# Minibinder swaps against a pyridoxamine kinase domain protein

The target is a pyridoxamine kinase/phosphomethylpyrimidine kinase domain-containing protein from an Acidobacteriota bacterium.

Target sequence: MRPKLLIVGHVDAHGRHGLAADLRAAERLGAEPLPVVTAYSLGKGSGPEVLRPVWAGTIARQLSAALDQEPEAALIGILGRARHARLVAQQVRNRGPSALVLAPMSSAFDIAPLVNTRLFAAIRRCLIPEARAVVLTAANAATLMGASGESLDDLRGIGQKILGLGAGAAWIRAVPNESRQIDIFIDQAGSGLLDYQATNEDAEMHTSAASLATLLALGTKLRPAVNRAHRQAYSIDRELHPV

Starting minibinder: MKKTNLEKLKELMSDWGRPKLKRVLFENKNAIGALVTDEDGFYLIVILYKDGTYYMKFIPKEDAN

Structure prediction before any mutation:
């Protein structure tokens, strides 16, 4: 029986990110996804995505039905409103799996205007404390935490603030470093830099959180799961068998 | 019993999988660096600093000499 993964998020009009991308990542890695839709896109192609939030009562029913199936892990993606964050947090706190990955902001290029002060406050207060890991790009981490993200030290500080709110770990992606990008990973055991050269980073970056959550559902421990999810996101060549 | 830098490095790599140490590249007052493989057989340079922070980089097999 395949492990079950709760996936809470939005439906993107083009399927490049959101639930469609997350479902593909989960299925590819061998988990059964249990989707809960928080918003859907009316589509805008190259402009800001226009999202229509799902009614909170409908979200609650979907979430209750998914949690009744006792998923091994959860991925919390984009939420349509602050009260969605509070509702989801309450349910996962009471009934959810301990392996919760929070990736509440899009890494997609075209979804810049999901800025909402009330939503961000609800995420910080209600969802970050429940997260085994928070996964954000450097830009989104700075935005969510309301802090400077101009330097490596700034971003390490943001990661420490995320842990201070109660998260088990922070995985800050796409940090500029000289002529390329690296990741910062911070957990209770320490802080590290993950310097994985990507061959097509834009195509895979938005599925890294889904890969991580799926690997946690499969029983992989957090640090090895990050290592494997990171390789998939950056399409690093593998030596399967030396000849 | 006081752990060596190499023992600390092996503990770090164990936390990231079941690594195989290939060789130590350097050790000084500030850091120890090594070539390792991860549990999937990928080659990495791992540096563990005295303050407990670390750096990990995947490298191509041909550069693992």
């Amino acid at each position: 029986m395949r492990p079950k993964l709760l996936i809470v998020g939005h439906v993107d009009a083009h399927g490049r990110h959101g639930l469609a991308a997350d479902l593909r990542a989960a299925e590819r890695l061998g988990a059964e996804p249990l989707p809960v839709v928080t918003a859907y896109s009316l589509g805008k192609g190259s402009g800001p995505e226009v999202l229509r939030p799902v009614w909170a009562g409908t979200i609650a029913r979907q979430l209750s039905a998914a949690l009744d199936q006792e998923p091994e892990a959860a991925l919390i993606g984009i939420l349509g409103r602050a009260r969605h964050a509070r509702l989801v947090a309450q349910q996962v706190r009471n009934r959810g799996p301990s392996a919760l990955v929070l990736a509440p902001m899009s890494s997609a290029f075209d979804i810049a205007p999901l800025v909402n002060t009330r939503l961000f406050a609800a995420i910080r207060r209600c969802l970050i404390p429940e997260a085994r890991a928070v996964v954000l790009t450097a830009a989104n981490a700075a935005t969510l935490m309301g802090a400077s993200g101009e330097s490596l030290d700034d971003l390490r500080g943001i990661g420490q603030k995320i842990l201070g709110l109660g998260a088990g770990a922070a995985w800050i992606r796409a940090v500029p470093n000289e002529s390329r990008q690296i990741d910062i990973f911070i957990d209770q055991a320490g802080s590290g830099l993950l310097d994985y050269q990507a061959t097509n980073e834009d195509a895979e970056m938005h599925t890294s959180a889904a890969s991580l959550a799926t690997l946690l559902a499969l029983g992989t421990k957090l640090r090895p799961a990050v290592n494997r999810a990171h390789r998939q996101a950056y399409s690093i060549d593998r030596e399967l068998h030396p000849v | 019993m006081k752990k060596t830098n190499l023992e600390k490095l092996k503990e770090l790599m164990s936390d990231w999988g079941r690594p195989k140490l290939k060789r130590v590249l350097f050790e000084n007052k500030n850091a120890i660096g090594a070539l390792v493989t991860d549990e999937d057989g990928f080659y990495l340079i791992v540096i563990l600093y005295k303050d407990g922070t670390y750096y990990m980089k995947f490298i191509p097999k041909e550069d693992a000499n």

Every structure and every effect on binding described here is computed, not measured.

## E39Q and T53V

This mutant underperforms the template, the best design so far, by a wide margin in silico. In the template, binder loop residue E39 only grazes target R228, while T53, on the binder's fourth strand, rests against target S191. The swaps remove a negative charge and a hydroxyl, and the mutant cannot be placed reliably on the target. Either loss could matter, but their effects cannot be separated. The starting design remains the template.

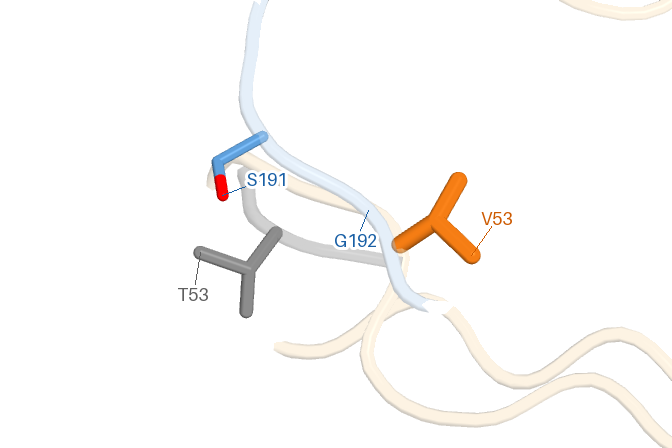
T53V near target S191 and G192, with the mutant laid onto the template's pose, the old side chain in gray, the new one in orange and target residues in blue. Throughout, dashed lines are the polar contacts of just the one model drawn; a bond that most other predictions lack is treated as absent in the text.

## K57L and F58Y

Swapping these neighbors on the binder's fourth strand gives a mutant that underperforms badly in silico. K57 lies against target D195, close to the like charge of target R180, and F58 packs against target Y196 and R231. L57 removes the charge and touches target D195 and Q197. Y58 keeps the packing and adds hydrogen bonds to target N227 and, through the backbone, to D195. These look like gains, but the binder also shifts on the target. Neither swap is kept.

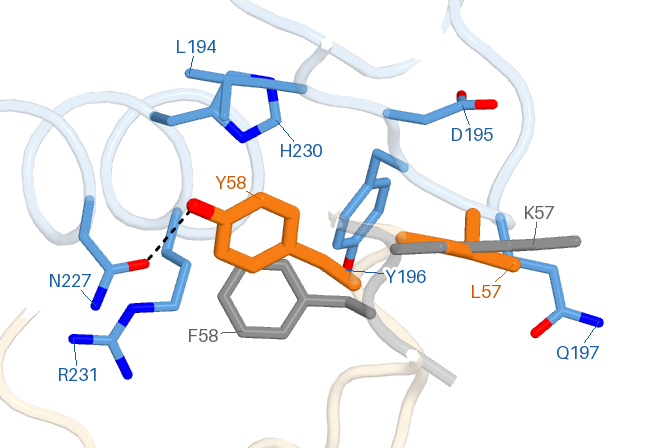
K57L and F58Y among target L194, D195, Y196, Q197, N227, H230 and R231.

## M56W

In silico, M56W is about level with the template. Binder M56 forms backbone hydrogen bonds with target L193 and D195, pairing the fourth strand with a target strand, and its side chain meets target L194. Tryptophan preserves all of this. The larger ring seems to fit but finds no new partner, and M56 stays.

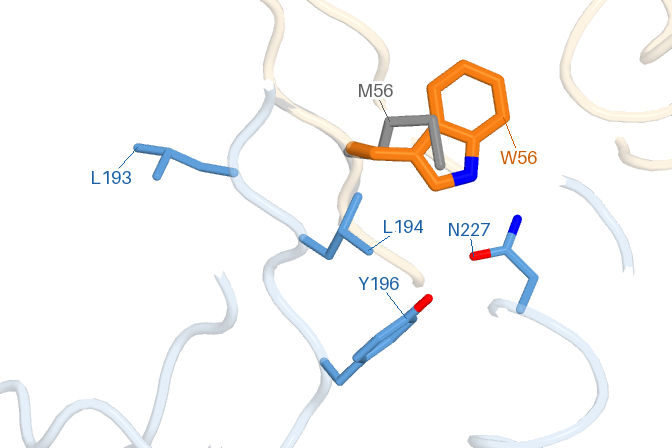
M56W beside target L193, L194, Y196 and N227.

## K57L and F58M

Here the mutant heavily underperforms the template in silico. Binder K57 and F58, which contact target D195, Y196 and R231, both become flexible or branched nonpolar residues, and no trustworthy binding pose emerges. There are therefore no new contacts to interpret. K57L is common to both mutants that change these positions together, which casts suspicion on it, though it has not been tested alone. The template is unchanged.

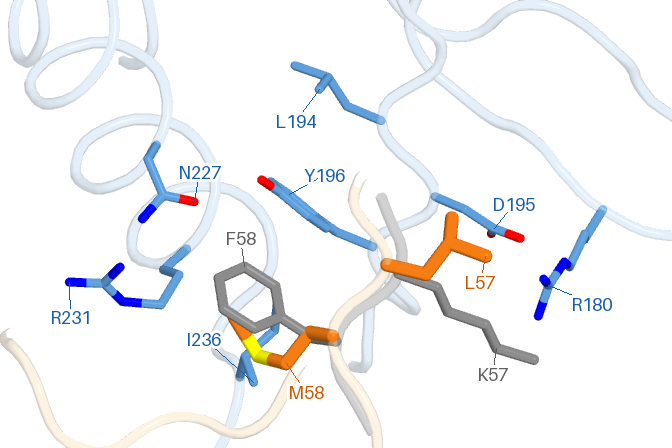
K57L and F58M laid onto the template's pose, with target R180, D195, Y196, N227 and R231 among the residues drawn.

## K57D

Reversing the charge at binder position 57 makes the mutant underperform sharply in silico. D57 turns the like-charge approach to target R180 into a salt bridge, but it now sits near the negative charge of target D195, against which the lysine had packed. A plausible reading is that a long, positive side chain alongside D195 is worth more than pairing with R180. K57 is retained.

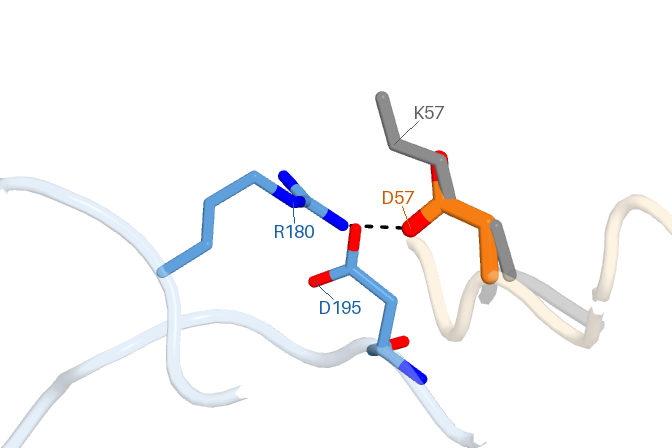
K57D with target R180 and D195.

## F58Y

On its own, F58Y neither outperforms nor underperforms the template appreciably in silico. The binder's ring still packs against target Y196 and R231, and the added hydroxyl hydrogen-bonds to target N227. The bond may only repay the cost of taking that hydroxyl out of water. The swap is not adopted, but its neutrality suggests that the poor showing of K57L with F58Y involves the loss of lysine.

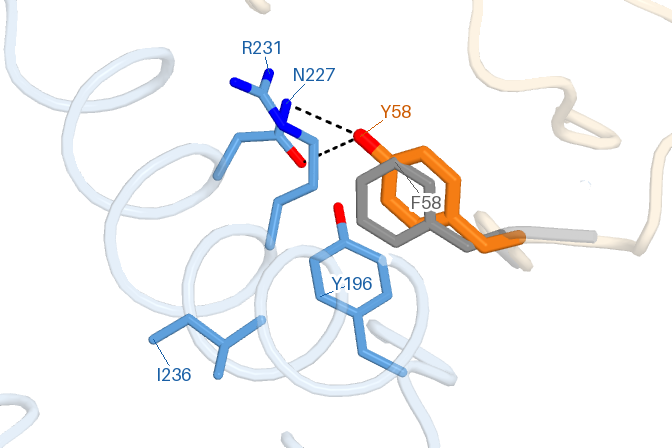
F58Y near target Y196, N227, R231 and I236.

## F58M

With lysine left at position 57, F58M outperforms the template in silico. Binder M58 keeps the phenylalanine's packing against target Y196 and R231 and gains a backbone hydrogen bond with target D195. Binder L44, on the third strand, now reaches target Y196 as well. The slimmer, more flexible side chain may let the strands settle together, extending their pairing. This also points to K57L as the liability in the earlier combination with F58M. The F58M mutant becomes the template.

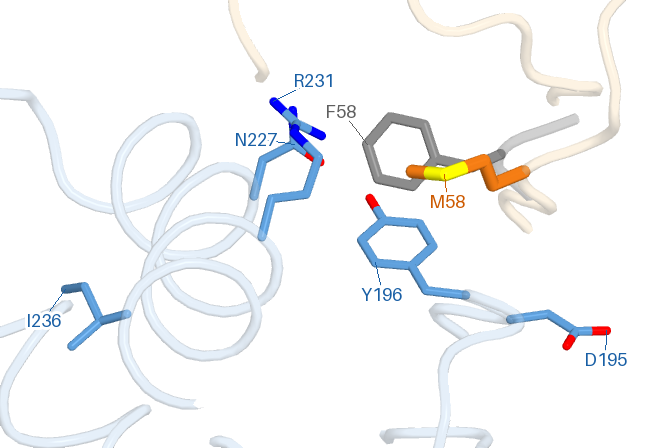
F58M with target D195, Y196, N227, R231 and I236.

## W16F

A smaller aromatic ring at binder position 16 underperforms in silico. From the first helix, W16 spans target F185 and L194 on the strands and R223, V226 and N227 on a helix. F16 holds on to R223 and N227 but loses the hydrophobic partners F185, L194 and V226. Tryptophan's fused rings appear necessary to fill this pocket, so W16 stays.

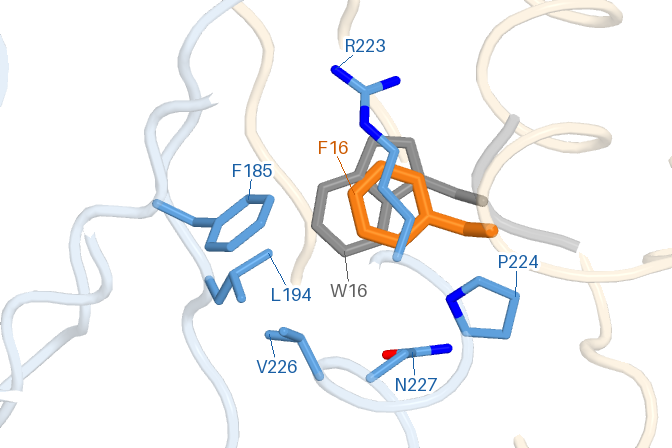
W16F amid target F185, L194, R223, P224, V226 and N227.

## M56L

M56L underperforms the template in silico. In the current template, binder M56 touches target Y196 as well as L194. Leucine keeps the backbone hydrogen bonds and the L194 contact but no longer meets Y196.

The effects spread. Binder W16, L44 and Y55 lose packing with target V226, Y196 and L193, respectively, while binder D15 and M58 gain packing with target R223 and N227. Leucine's shorter reach may be the cause, and the swap is dropped.

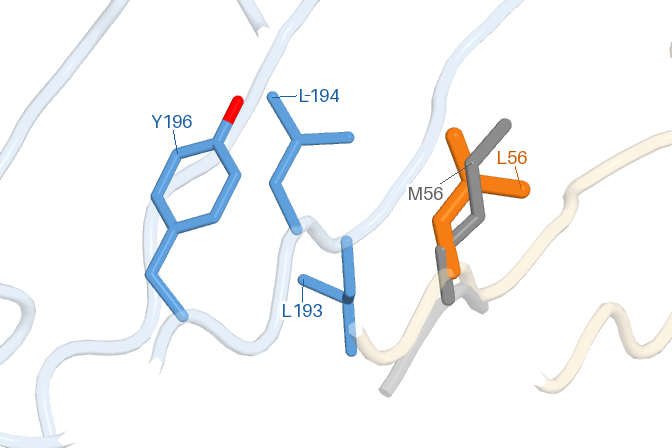
M56L next to target L193, L194 and Y196.

## M56I

Isoleucine at the same position also underperforms in silico. Binder I56 preserves the strand pairing and packs against target L194, but both it and binder L44 lose touch with target Y196. Methionine and tryptophan, the latter tested on the earlier template, both extend farther than leucine or isoleucine. That suggests this position needs reach as well as hydrophobicity. The template keeps M56.

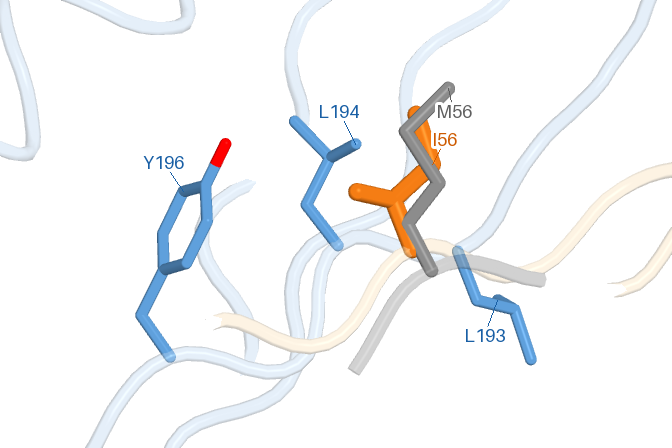
M56I next to target L193, L194 and Y196.

## L44M and Y54S

Together these swaps underperform the template severely in silico. Binder L44 packs against target Y196, whereas M44 merely brushes target N227. On the fourth strand, binder S54 retains the backbone hydrogen bonds to target S191 and L193 but loses the tyrosine's packing over S191 and G192. Glycine has no side chain, leaving a flat surface that an aromatic ring can cover and serine cannot. Both swaps remove packing, so the drop cannot be assigned to either, and both are discarded.

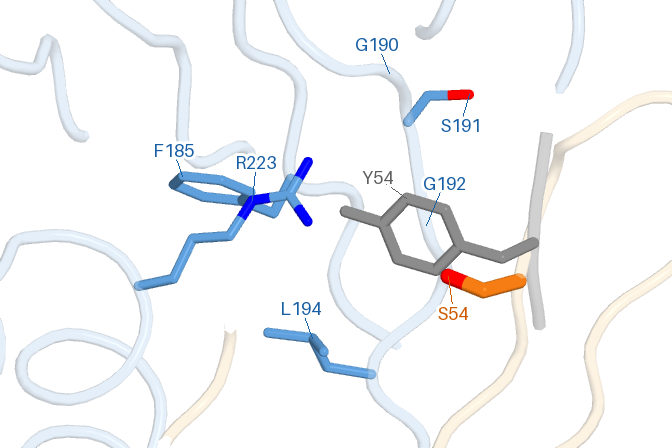
Y54S with target F185, G190, S191, G192, L194 and R223.

## G17Y

The G17Y mutant underperforms in silico. Binder G17, in the loop after the first helix, has only a marginal contact with target P224. Tyrosine hydrogen-bonds to target Y196 and packs against N227, and binder E39 gains a salt bridge with target R228. These added contacts do not explain the result. The loop may need a backbone shape that glycine adopts more easily, and G17 is kept.

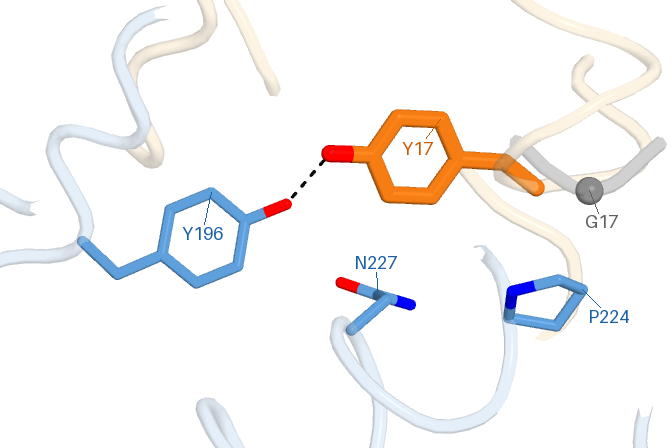
G17Y near target Y196, P224 and N227.

## F42Y

F42Y roughly matches the template in silico. On the binder's third strand, F42 packs against target R231. Tyrosine keeps that contact and extends to L240, H241 and P242 in the target's terminal loop. Touching this possibly mobile tail brings no clear predicted benefit, so F42 remains.

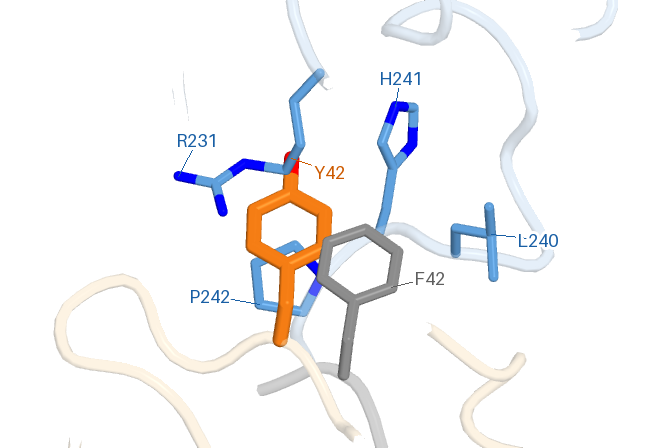
F42Y with target R231, L240, H241 and P242.

## R18I and M58H

This pair outperforms the template in silico. Binder loop position 18 has no lasting contact with the target as either arginine or isoleucine. Binder H58 keeps methionine's backbone bond to target D195 and its packing against R231, adds a backbone bond to Q197, hydrogen-bonds to N227, and packs against I236 and L240. It gives up the contact with target Y196, as does binder L44. Meanwhile, binder K57 gains packing with target Q197, and binder E39 forms a salt bridge with target R228.

A compact polar ring may suit this partly polar site while letting the strand pairing run farther. The N227 bond alone is an unlikely explanation, since tyrosine made it without benefit. R18I could also contribute through loop shape or by removing positive charge from a binder facing several arginines. Neither swap is isolated, and both enter the template.

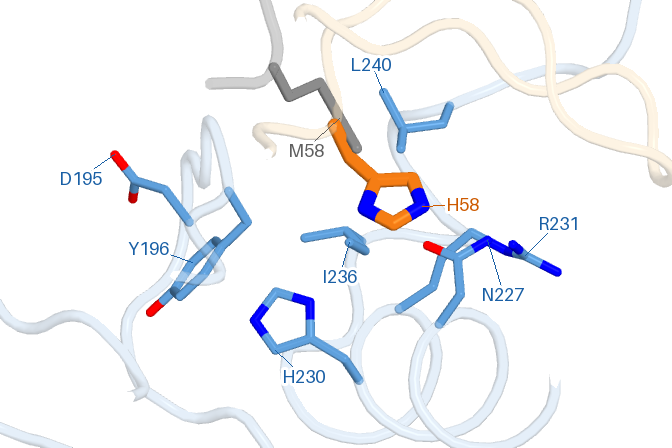
M58H among target D195, Y196, N227, H230, R231, I236 and L240.

## K57N

With a neutral amide at binder position 57, the mutant underperforms in silico. N57 avoids the like charge of target R180 and still touches D195, but it loses lysine's packing against target Q197. Every mutant lacking K57 has fared worse, consistent with a need for lysine's length, its positive charge near D195, or both. The template keeps K57.

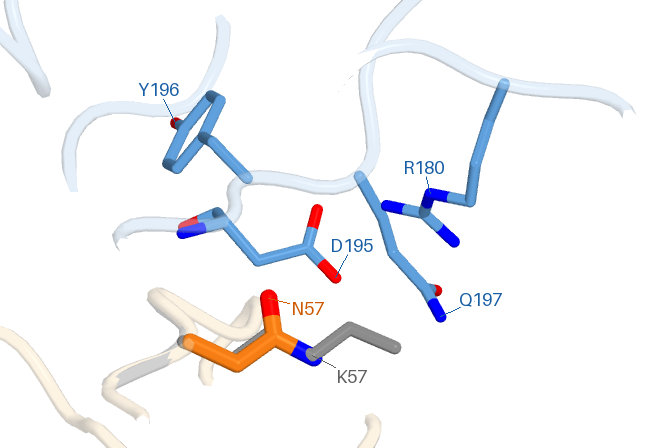
K57N with target R180, D195, Y196 and Q197.

## The best design

The best design carries R18I and F58H, the latter reached by way of methionine. It far outperforms the starting minibinder in silico, and its interface is predicted with confidence.

Final sequence: MKKTNLEKLKELMSDWGIPKLKRVLFENKNAIGALVTDEDGFYLIVILYKDGTYYMKHIPKEDAN

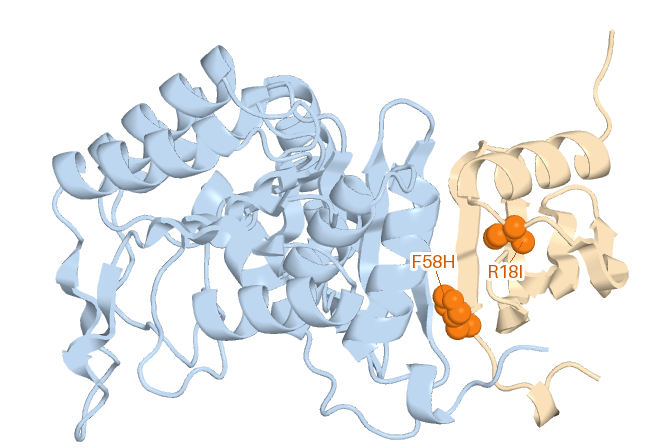
The final complex, with the target in pale blue, the binder in pale orange and the side chains that differ from the start as orange spheres.

## What the target wants from a binder

The predictions favor a binder strand that pairs with the target's strand edge, with binder positions 54, 56 and 58 making backbone hydrogen bonds to target S191, L193, D195 and Q197. Along it, the preferred design has tyrosine at 54 over target G192, a long hydrophobic side chain at 56 against L194, and lysine at 57 beside D195, despite nearby R180. At 58, methionine is favored over phenylalanine or tyrosine, and histidine does better still when accompanied by R18I.

Away from the strand, the models favor tryptophan at binder position 16 to fill the pocket lined by target F185, L194 and V226, and accept phenylalanine or tyrosine at 42 against target R231. Acidic binder residues complement the target's arginines, with D15 facing R223 and D38, E39 and D40 facing R228 and R231, although none was swapped alone.

The predictions disfavor shrinking W16, placing leucine or isoleucine at 56, replacing K57, and putting tyrosine in place of G17. The pairs E39Q with T53V and L44M with Y54S are also best avoided. Added contacts alone are a poor guide here, since several mutants gain them with no improvement in predicted binding.